Mutating a minibinder against a bacterial Lrp/AsnC family transcriptional regulator

The target was a bacterial Lrp/AsnC family transcriptional regulator.

Target sequence: MTVQAYILIQTDVGKAADVAKAIAALKGVTQSEDVTGPYDVIVRAEARSVDELGRLVIAEVQALEGISRTLTCPVVHI

Starting binder sequence: GKRIRYVLIPFEAKSPEERARLIKKLKKKAKKMMEENPDVKVEIALREDPEEGSTLIAFIIRYEEEEN

Predicted structure:
Amino acid sequence: MTVQAYILIQTDVGKAADVAKAIAALKGVTQSEDVTGPYDVIVRAEARSVDELGRLVIAEVQALEGISRTLTCPVVHI
Amino acid sequence: GKRIRYVLIPFEAKSPEERARLIKKLKKKAKKMMEENPDVKVEIALREDPEEGSTLIAFIIRYEEEEN
């Protein structure tokens, strides 16, 4: 059993592709794409627990150069 | 080849009642979209803001696009 979330990311100007690529290599990340719109990168992540997901965001995602904001949004099962 | 594309459509619900109504409506729309096109994946994600009493509801469409 896993927890799933989207991490919506705003980057510094011109950094979206580099950030998306760096995040794609992180453990637990199933999708990472730069996009157009109110966010610059959309990330889908899975973790064994809410605590593990939080550590991915704080320790690995937010540590990357060029990220200005992150917003973690748990998936609602359909 | 094909490439993966995302569309994010944000909604804001200003009450728990509006949130419940929107989620129900969006779940129906997501199921219909995926039934009609097997290459489309739709997910709904949300983030509450308890200070504002509002909820961000992200309607996220992933699809494959043919490239020539």

All structures and binding effects described here were computed rather than measured.

1. The first variant combined E43Q and A45L in the binder's second strand. E43 had hydrogen-bonded to target Y6 and formed a salt bridge with target R44, while A45 had touched target C73. As modelled, the pair was a large loss for binding, so the starting design remained the baseline. No reliable complex emerged, perhaps because of the missing charge, the bulkier leucine or both.

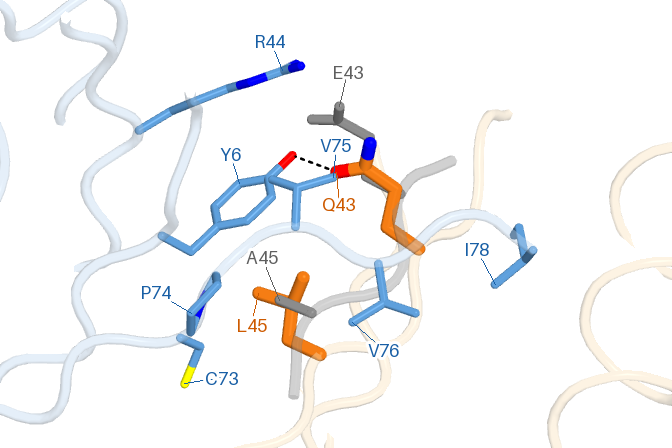
A45L and E43Q near target Y6, R44 and C73, with old side chains gray, new ones orange and target residues blue. Only one of the repeated predictions is pictured each time, with dashes for its possible hydrogen bonds; some don't hold up in repeat predictions, and the text doesn't count them.

2. The next variant carried L8V, A30R, I44L and L56D. Binder L8, in the first strand, had rested against target L8 and I42. Binder I44 had paired backbones with target V76 and touched target I78, while A30 and L56 had only grazed the target. Applied to the baseline, the set strongly disfavored predicted binding. The binder could not be placed reliably, leaving the cause unresolved.

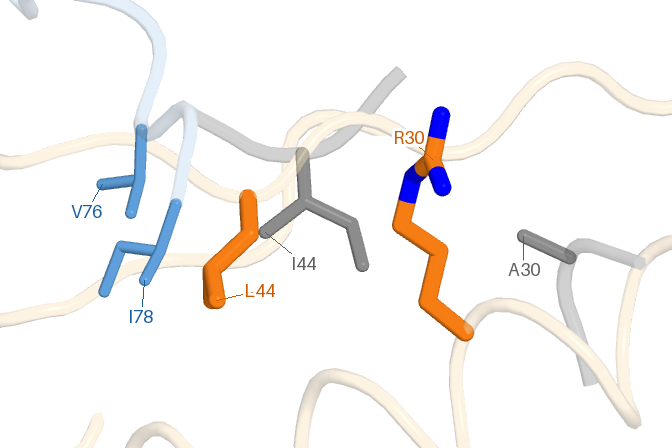
I44L and A30R beside target V76 and I78.

3. I4N and A45I changed strand residues that had brushed target Q31 and contacted target C73, respectively. Per the model, they probably impaired recognition of the target. N4 reached target E33 and I45 met target Y6, C73 and V75, while binder Y6 lost its packing against target Q31. The added contacts may not have repaid the cost of fitting a larger side chain at position 45.

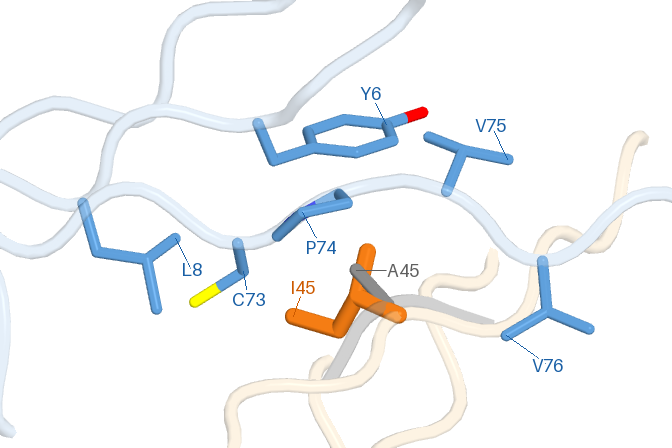
A45I among target Y6, C73 and V75.

4. Y6W was paired with K27Q. Binder Y6 had hydrogen-bonded to target Q31 and touched target E33 and I42. K27, in the helix, had hydrogen-bonded to the backbone of target H77 and leaned on target I78. In the prediction, this variant looked like a worse binder than the baseline. W6 reached target Y6 but left target I42, and Q27 made only glancing contact. Losing both hydrogen bonds plausibly contributed.

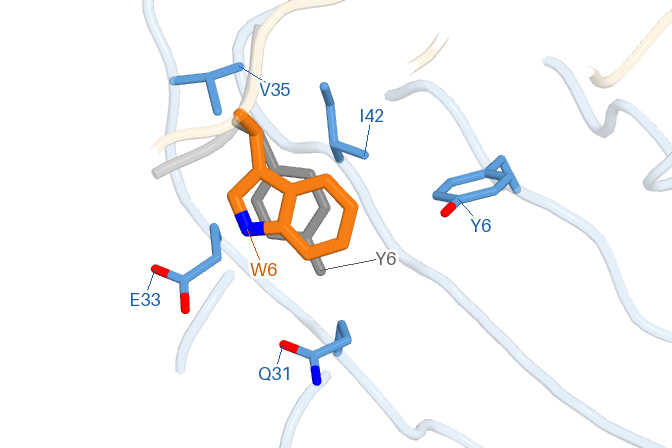
Binder Y6W beside target Y6, Q31, E33 and I42.

5. I44F and I60W put aromatic rings in the second and third strands, where I44 had contacted target V76 and I78, and I60 target Y6. Here the mutations sharply lowered predicted binding. No dependable arrangement was found, suggesting that one or both rings were too large for the space.

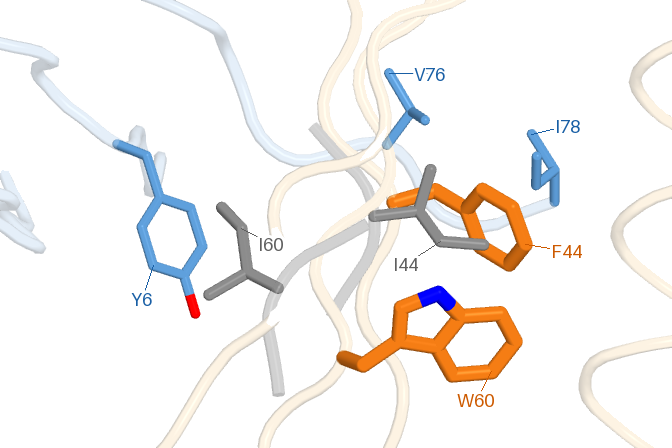
I44F and I60W with target Y6, V76 and I78.

6. I23V and K27E both lay in the helix. I23 had made no lasting target contact, whereas K27 had engaged target H77 and I78. The pair was a predicted loss for binding. E27 still touched target I78 but lacked the bond to target H77, and binder K31 and I44 lost their contacts with target I78. A likely reason was that a carboxylate cannot donate a hydrogen bond to a backbone carbonyl as lysine can.

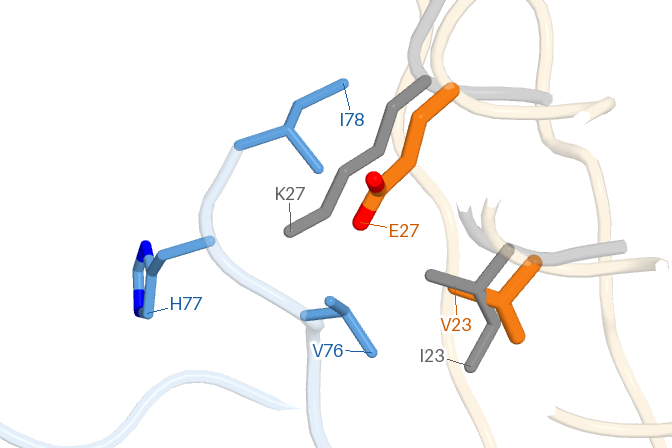
K27E and I23V with target V76, H77 and I78.

7. E43D and R47K preserved charge along the second strand. E43 had engaged target Y6 and R44, while R47 had touched target L71 and C73 and hydrogen-bonded to the backbone of target T72. Applied to the baseline, the mutations disfavored modelled binding. D43 kept the same partners, but K47 retained only target L71. This pointed toward position 47, although the shorter aspartate could also have mattered.

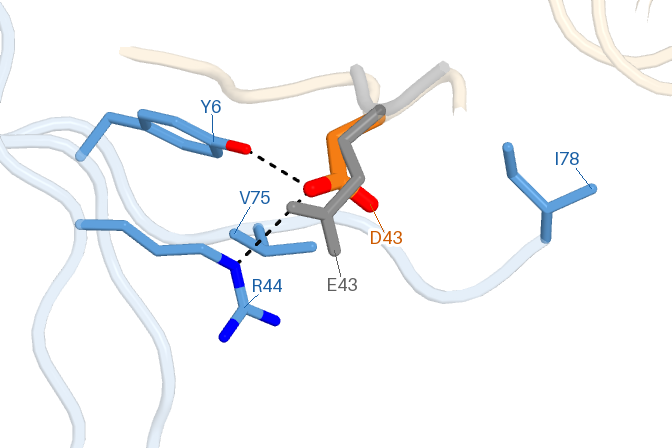
E43D beside target Y6 and R44.

8. I44M and L46Y altered second-strand residues whose backbones had bonded to target V76 and P74, respectively, and which had both packed against target V76. Per the model, they probably weakened recognition. Both backbone bonds survived and Y46 kept its packing, but M44 packed only against target I78. Flexible methionine or bulky tyrosine may have fitted this strand edge less well.

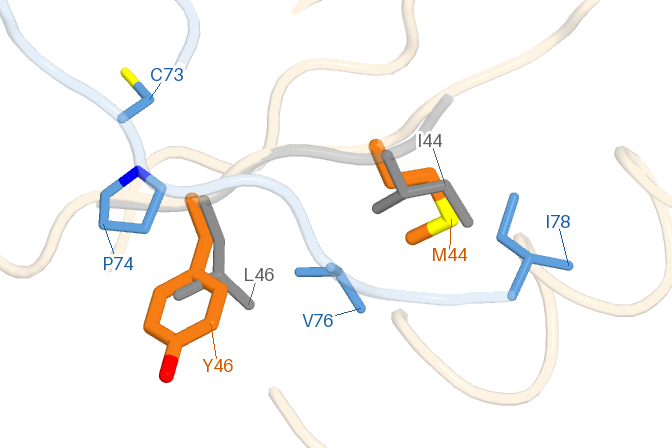
I44M and L46Y along target P74, V76 and I78.

9. L8F, E43A, I44L and L46R came together. Binder L8 had met target L8 and I42, E43 had engaged target Y6 and R44, and I44 and L46 had paired with the target backbone. Computationally, the variant looked like a far worse binder than the baseline. It gave no trustworthy complex, and added bulk, a deleted salt bridge and a charge beside nonpolar residues were all possible causes.

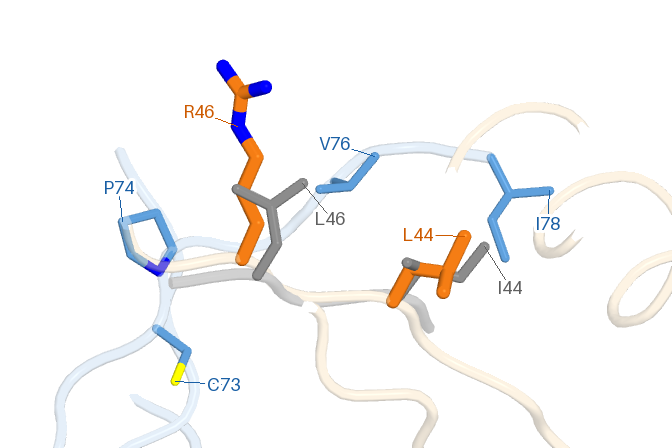
I44L and L46R near target P74, V76 and I78.

10. P10E accompanied L46T. P10, in the first strand, had lacked a steady target partner, while L46 had bonded to the backbone of target P74 and touched target V76. Here the pair raised predicted binding, and the variant became the baseline. E10 hydrogen-bonded to and lay against target Y39, and T46 kept leucine's contacts. Binder L8 also reached target Y39, while binder Y6 shifted its packing from target Q31 to V35. Both substitutions may also have favored strand geometry.

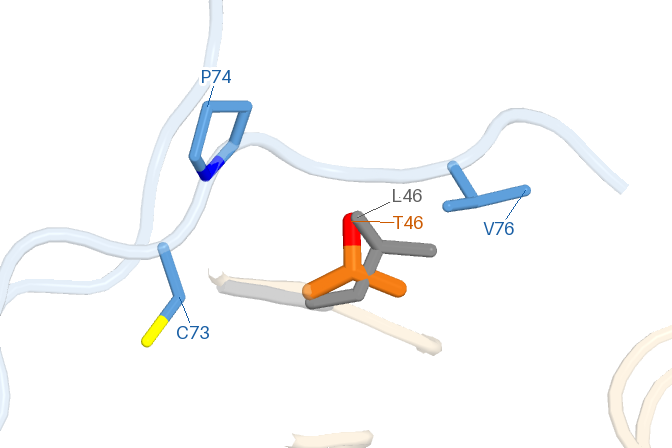
L46T beside target C73, P74 and V76.

11. L8G and A45M followed. Binder L8 had contacted target L8, Y39 and I42, and A45 had sat against target Y6 and C73. By prediction, the pair was a large loss for binding. No convincing placement remained. Glycine presumably removed hydrophobic packing and loosened the strand, while methionine may have crowded the interface.

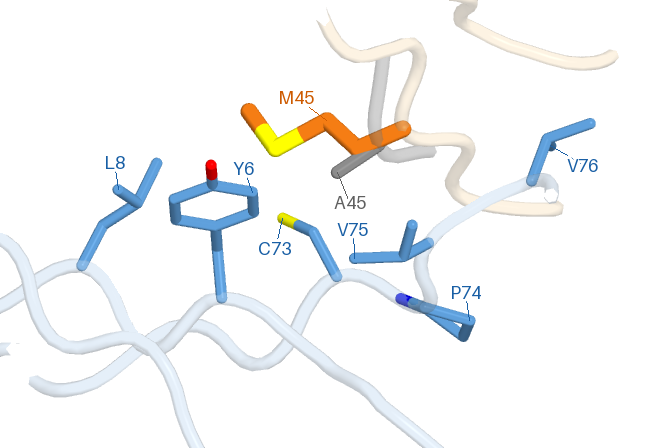
A45M among target Y6, L8 and C73.

12. I4T, R5K and Y6F in the first strand were combined with R47H. I4 had grazed target E33, R5 had lacked a target partner, binder Y6 had touched target E33, V35 and I42, and R47 had engaged target L71, T72 and C73. Applied to the baseline, the set favored predicted binding, and all four were kept. T4 met target Q31 and E33, F6 added target Y6 and Q31, and K5 stayed free. H47 kept target L71 and the bond to target T72. Binder R3 gained salt bridges with target E33 and D34, suggesting a better-seated first strand.

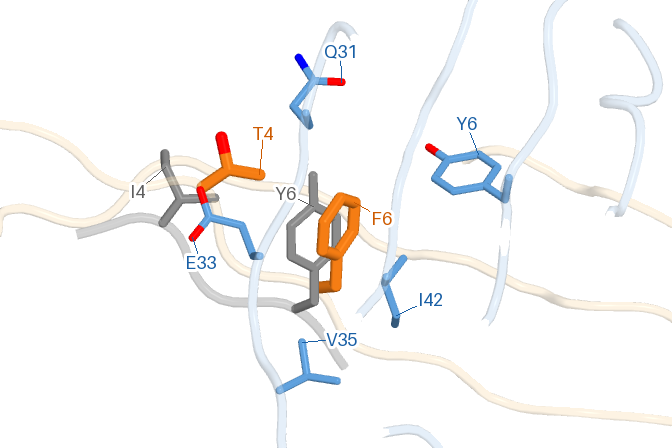
Binder Y6F and I4T near target Q31, E33, V35 and I42.

13. I44V and E48D shortened two second-strand side chains. I44 had bonded to the backbone of target V76 and touched target I78, while E48 had no steady partner. Per the model, they probably left recognition intact, and neither was kept. V44 retained the backbone bond but lost target I78, D48 stayed free, and binder K27 reached target V76. The lost packing seemed dispensable or compensated.

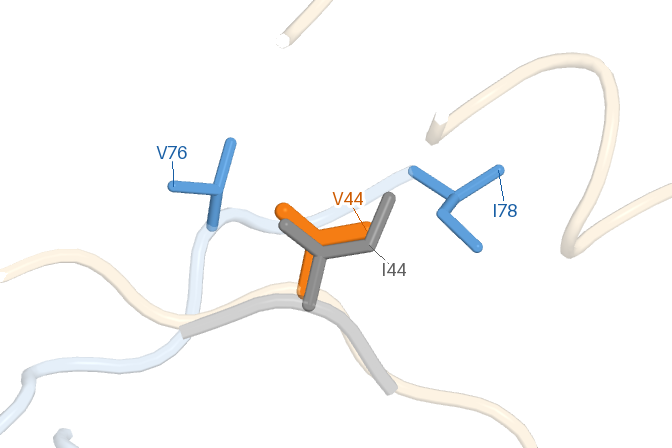
I44V beside target V76 and I78.

14. I44V was next paired with the helix mutation K31R. Both original side chains had touched target I78. As modelled, the variant looked like neither a better nor a worse binder, and the baseline stood. R31 kept its contact, and V44 again kept only the backbone bond, suggesting that a smaller β-branched residue sufficed there.

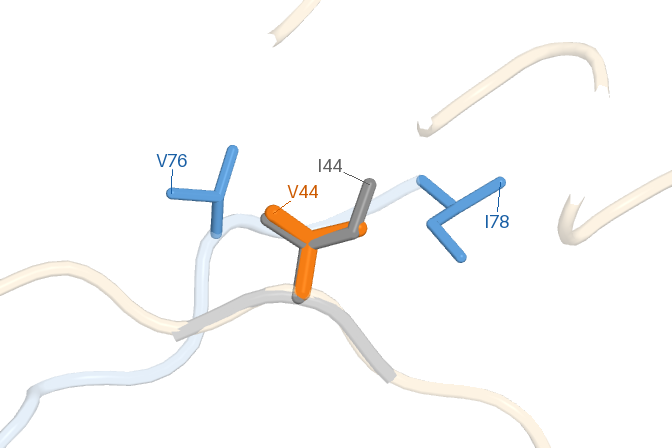
I44V with target V76 and I78.

15. T4P came with the reversion T46L. T4 had touched target Q31 and E33, and T46 had bonded to the backbone of target P74. Here the pair lowered computed binding. P4 lost target E33, although L46 added packing against target V76 and binder R62 gained a hydrogen bond to target Q31. Proline, which lacks a backbone NH, may have disturbed the strand, but leucine's share could not be separated.

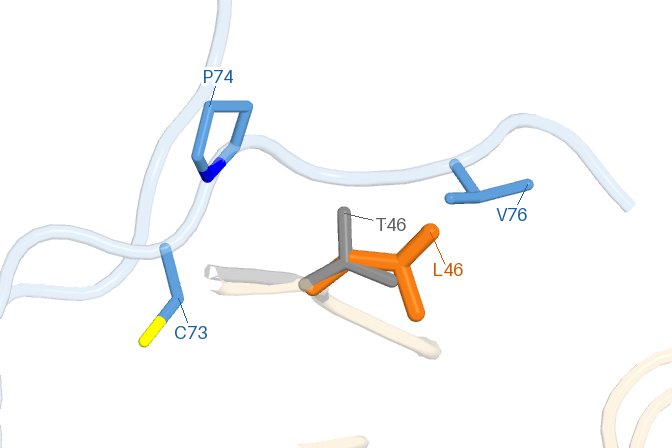
T46L beside target C73, P74 and V76.

16. F6Y, E10Q, E43D and R62K spanned three strands. F6 had covered target Y6, Q31, E33, V35 and I42, and E10 had bonded to target Y39. E43 and R62 had both bonded to target Y6 near target R44. The set was a large predicted loss for binding. Binder Y6 and K62 each bonded to target Q31 and D43 kept its partners, but the ring packed less widely and Q10 only skimmed target Y39. Binder R3 also lost its salt bridges, so the damage was probably shared.

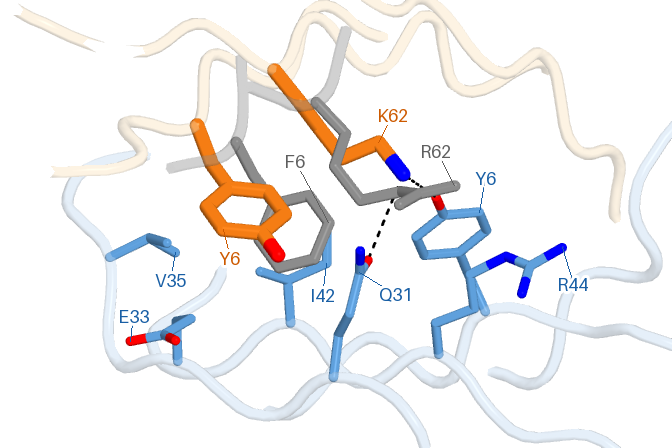
F6Y and R62K among target Y6, Q31, E33 and R44.

17. I23Q and E43F replaced a helix residue that had grazed target V76 and the glutamate that had engaged target Y6 and R44. Applied to the baseline, they strongly disfavored predicted binding. Q23 remained peripheral, while F43 touched target Y6 with neither hydrogen bond nor salt bridge. Binder R3 also lost its salt bridges. New packing elsewhere apparently could not replace these polar interactions.

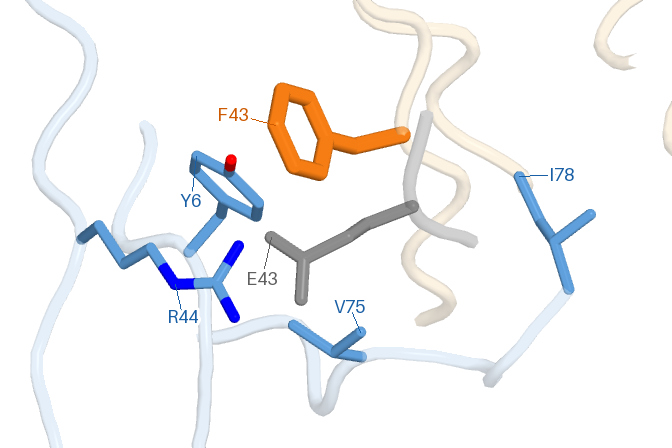
E43F beside target Y6, R44 and V75.

18. R19K in the helix and Y63W in the third strand changed residues without steady target contacts. Per the model, they probably enhanced recognition, and both were kept. Neither new side chain engaged the target. Binder T4 gained a backbone hydrogen bond to target E33, while binder L8, I44 and R62 each lost some packing. The contacts did not clearly explain the gain.

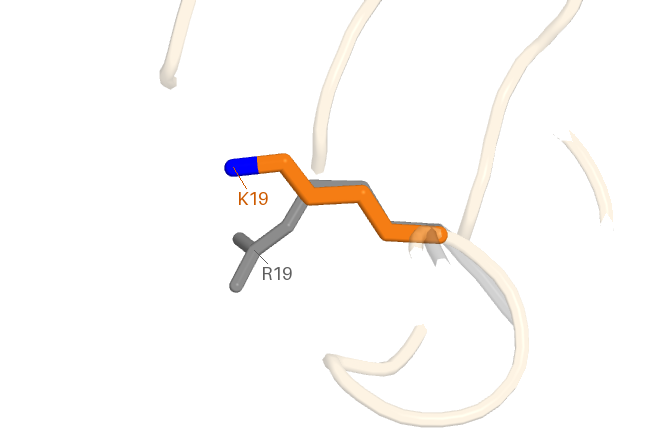
R19K, with no target residue near enough to be drawn.

Variant 18 was the best design overall and was predicted to bind far better than the start. It carried I4T, R5K, Y6F, P10E, R19K, L46T, R47H and Y63W.

Final binder sequence: GKRTKFVLIEFEAKSPEEKARLIKKLKKKAKKMMEENPDVKVEIATHEDPEEGSTLIAFIIRWEEEEN

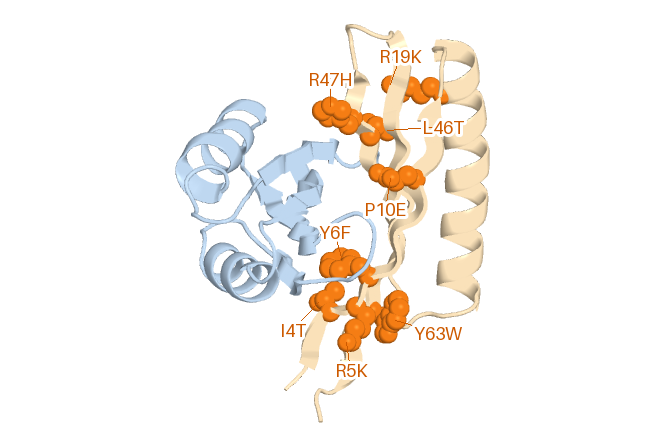
The final complex, with the target pale blue, the binder pale orange and side chains that differ from the start as orange spheres.

The predictions favored a binder whose second strand paired with target V76 and P74 through compact β-branched residues: isoleucine or valine at 44 and threonine at 46. Alongside these, they favored alanine at 45, glutamate at 43 for target Y6 and R44, and a hydrogen-bonding residue such as histidine at 47 for the backbone of target T72. On the first strand, they favored hydrophobic F6 and L8 against target I42, flanked by polar R3 and T4 near target E33 and by E10 at target Y39. Binder K27 and K31 held the target's C-terminal end, and binder I60 rested on target Y6.

The predictions disfavored variants that enlarged binder position 45, replaced L8, K27 or E43, put proline at 4, or placed large aromatics at 44, 46 or 60. Because every variant combined mutations, these preferences for individual positions remained inferences.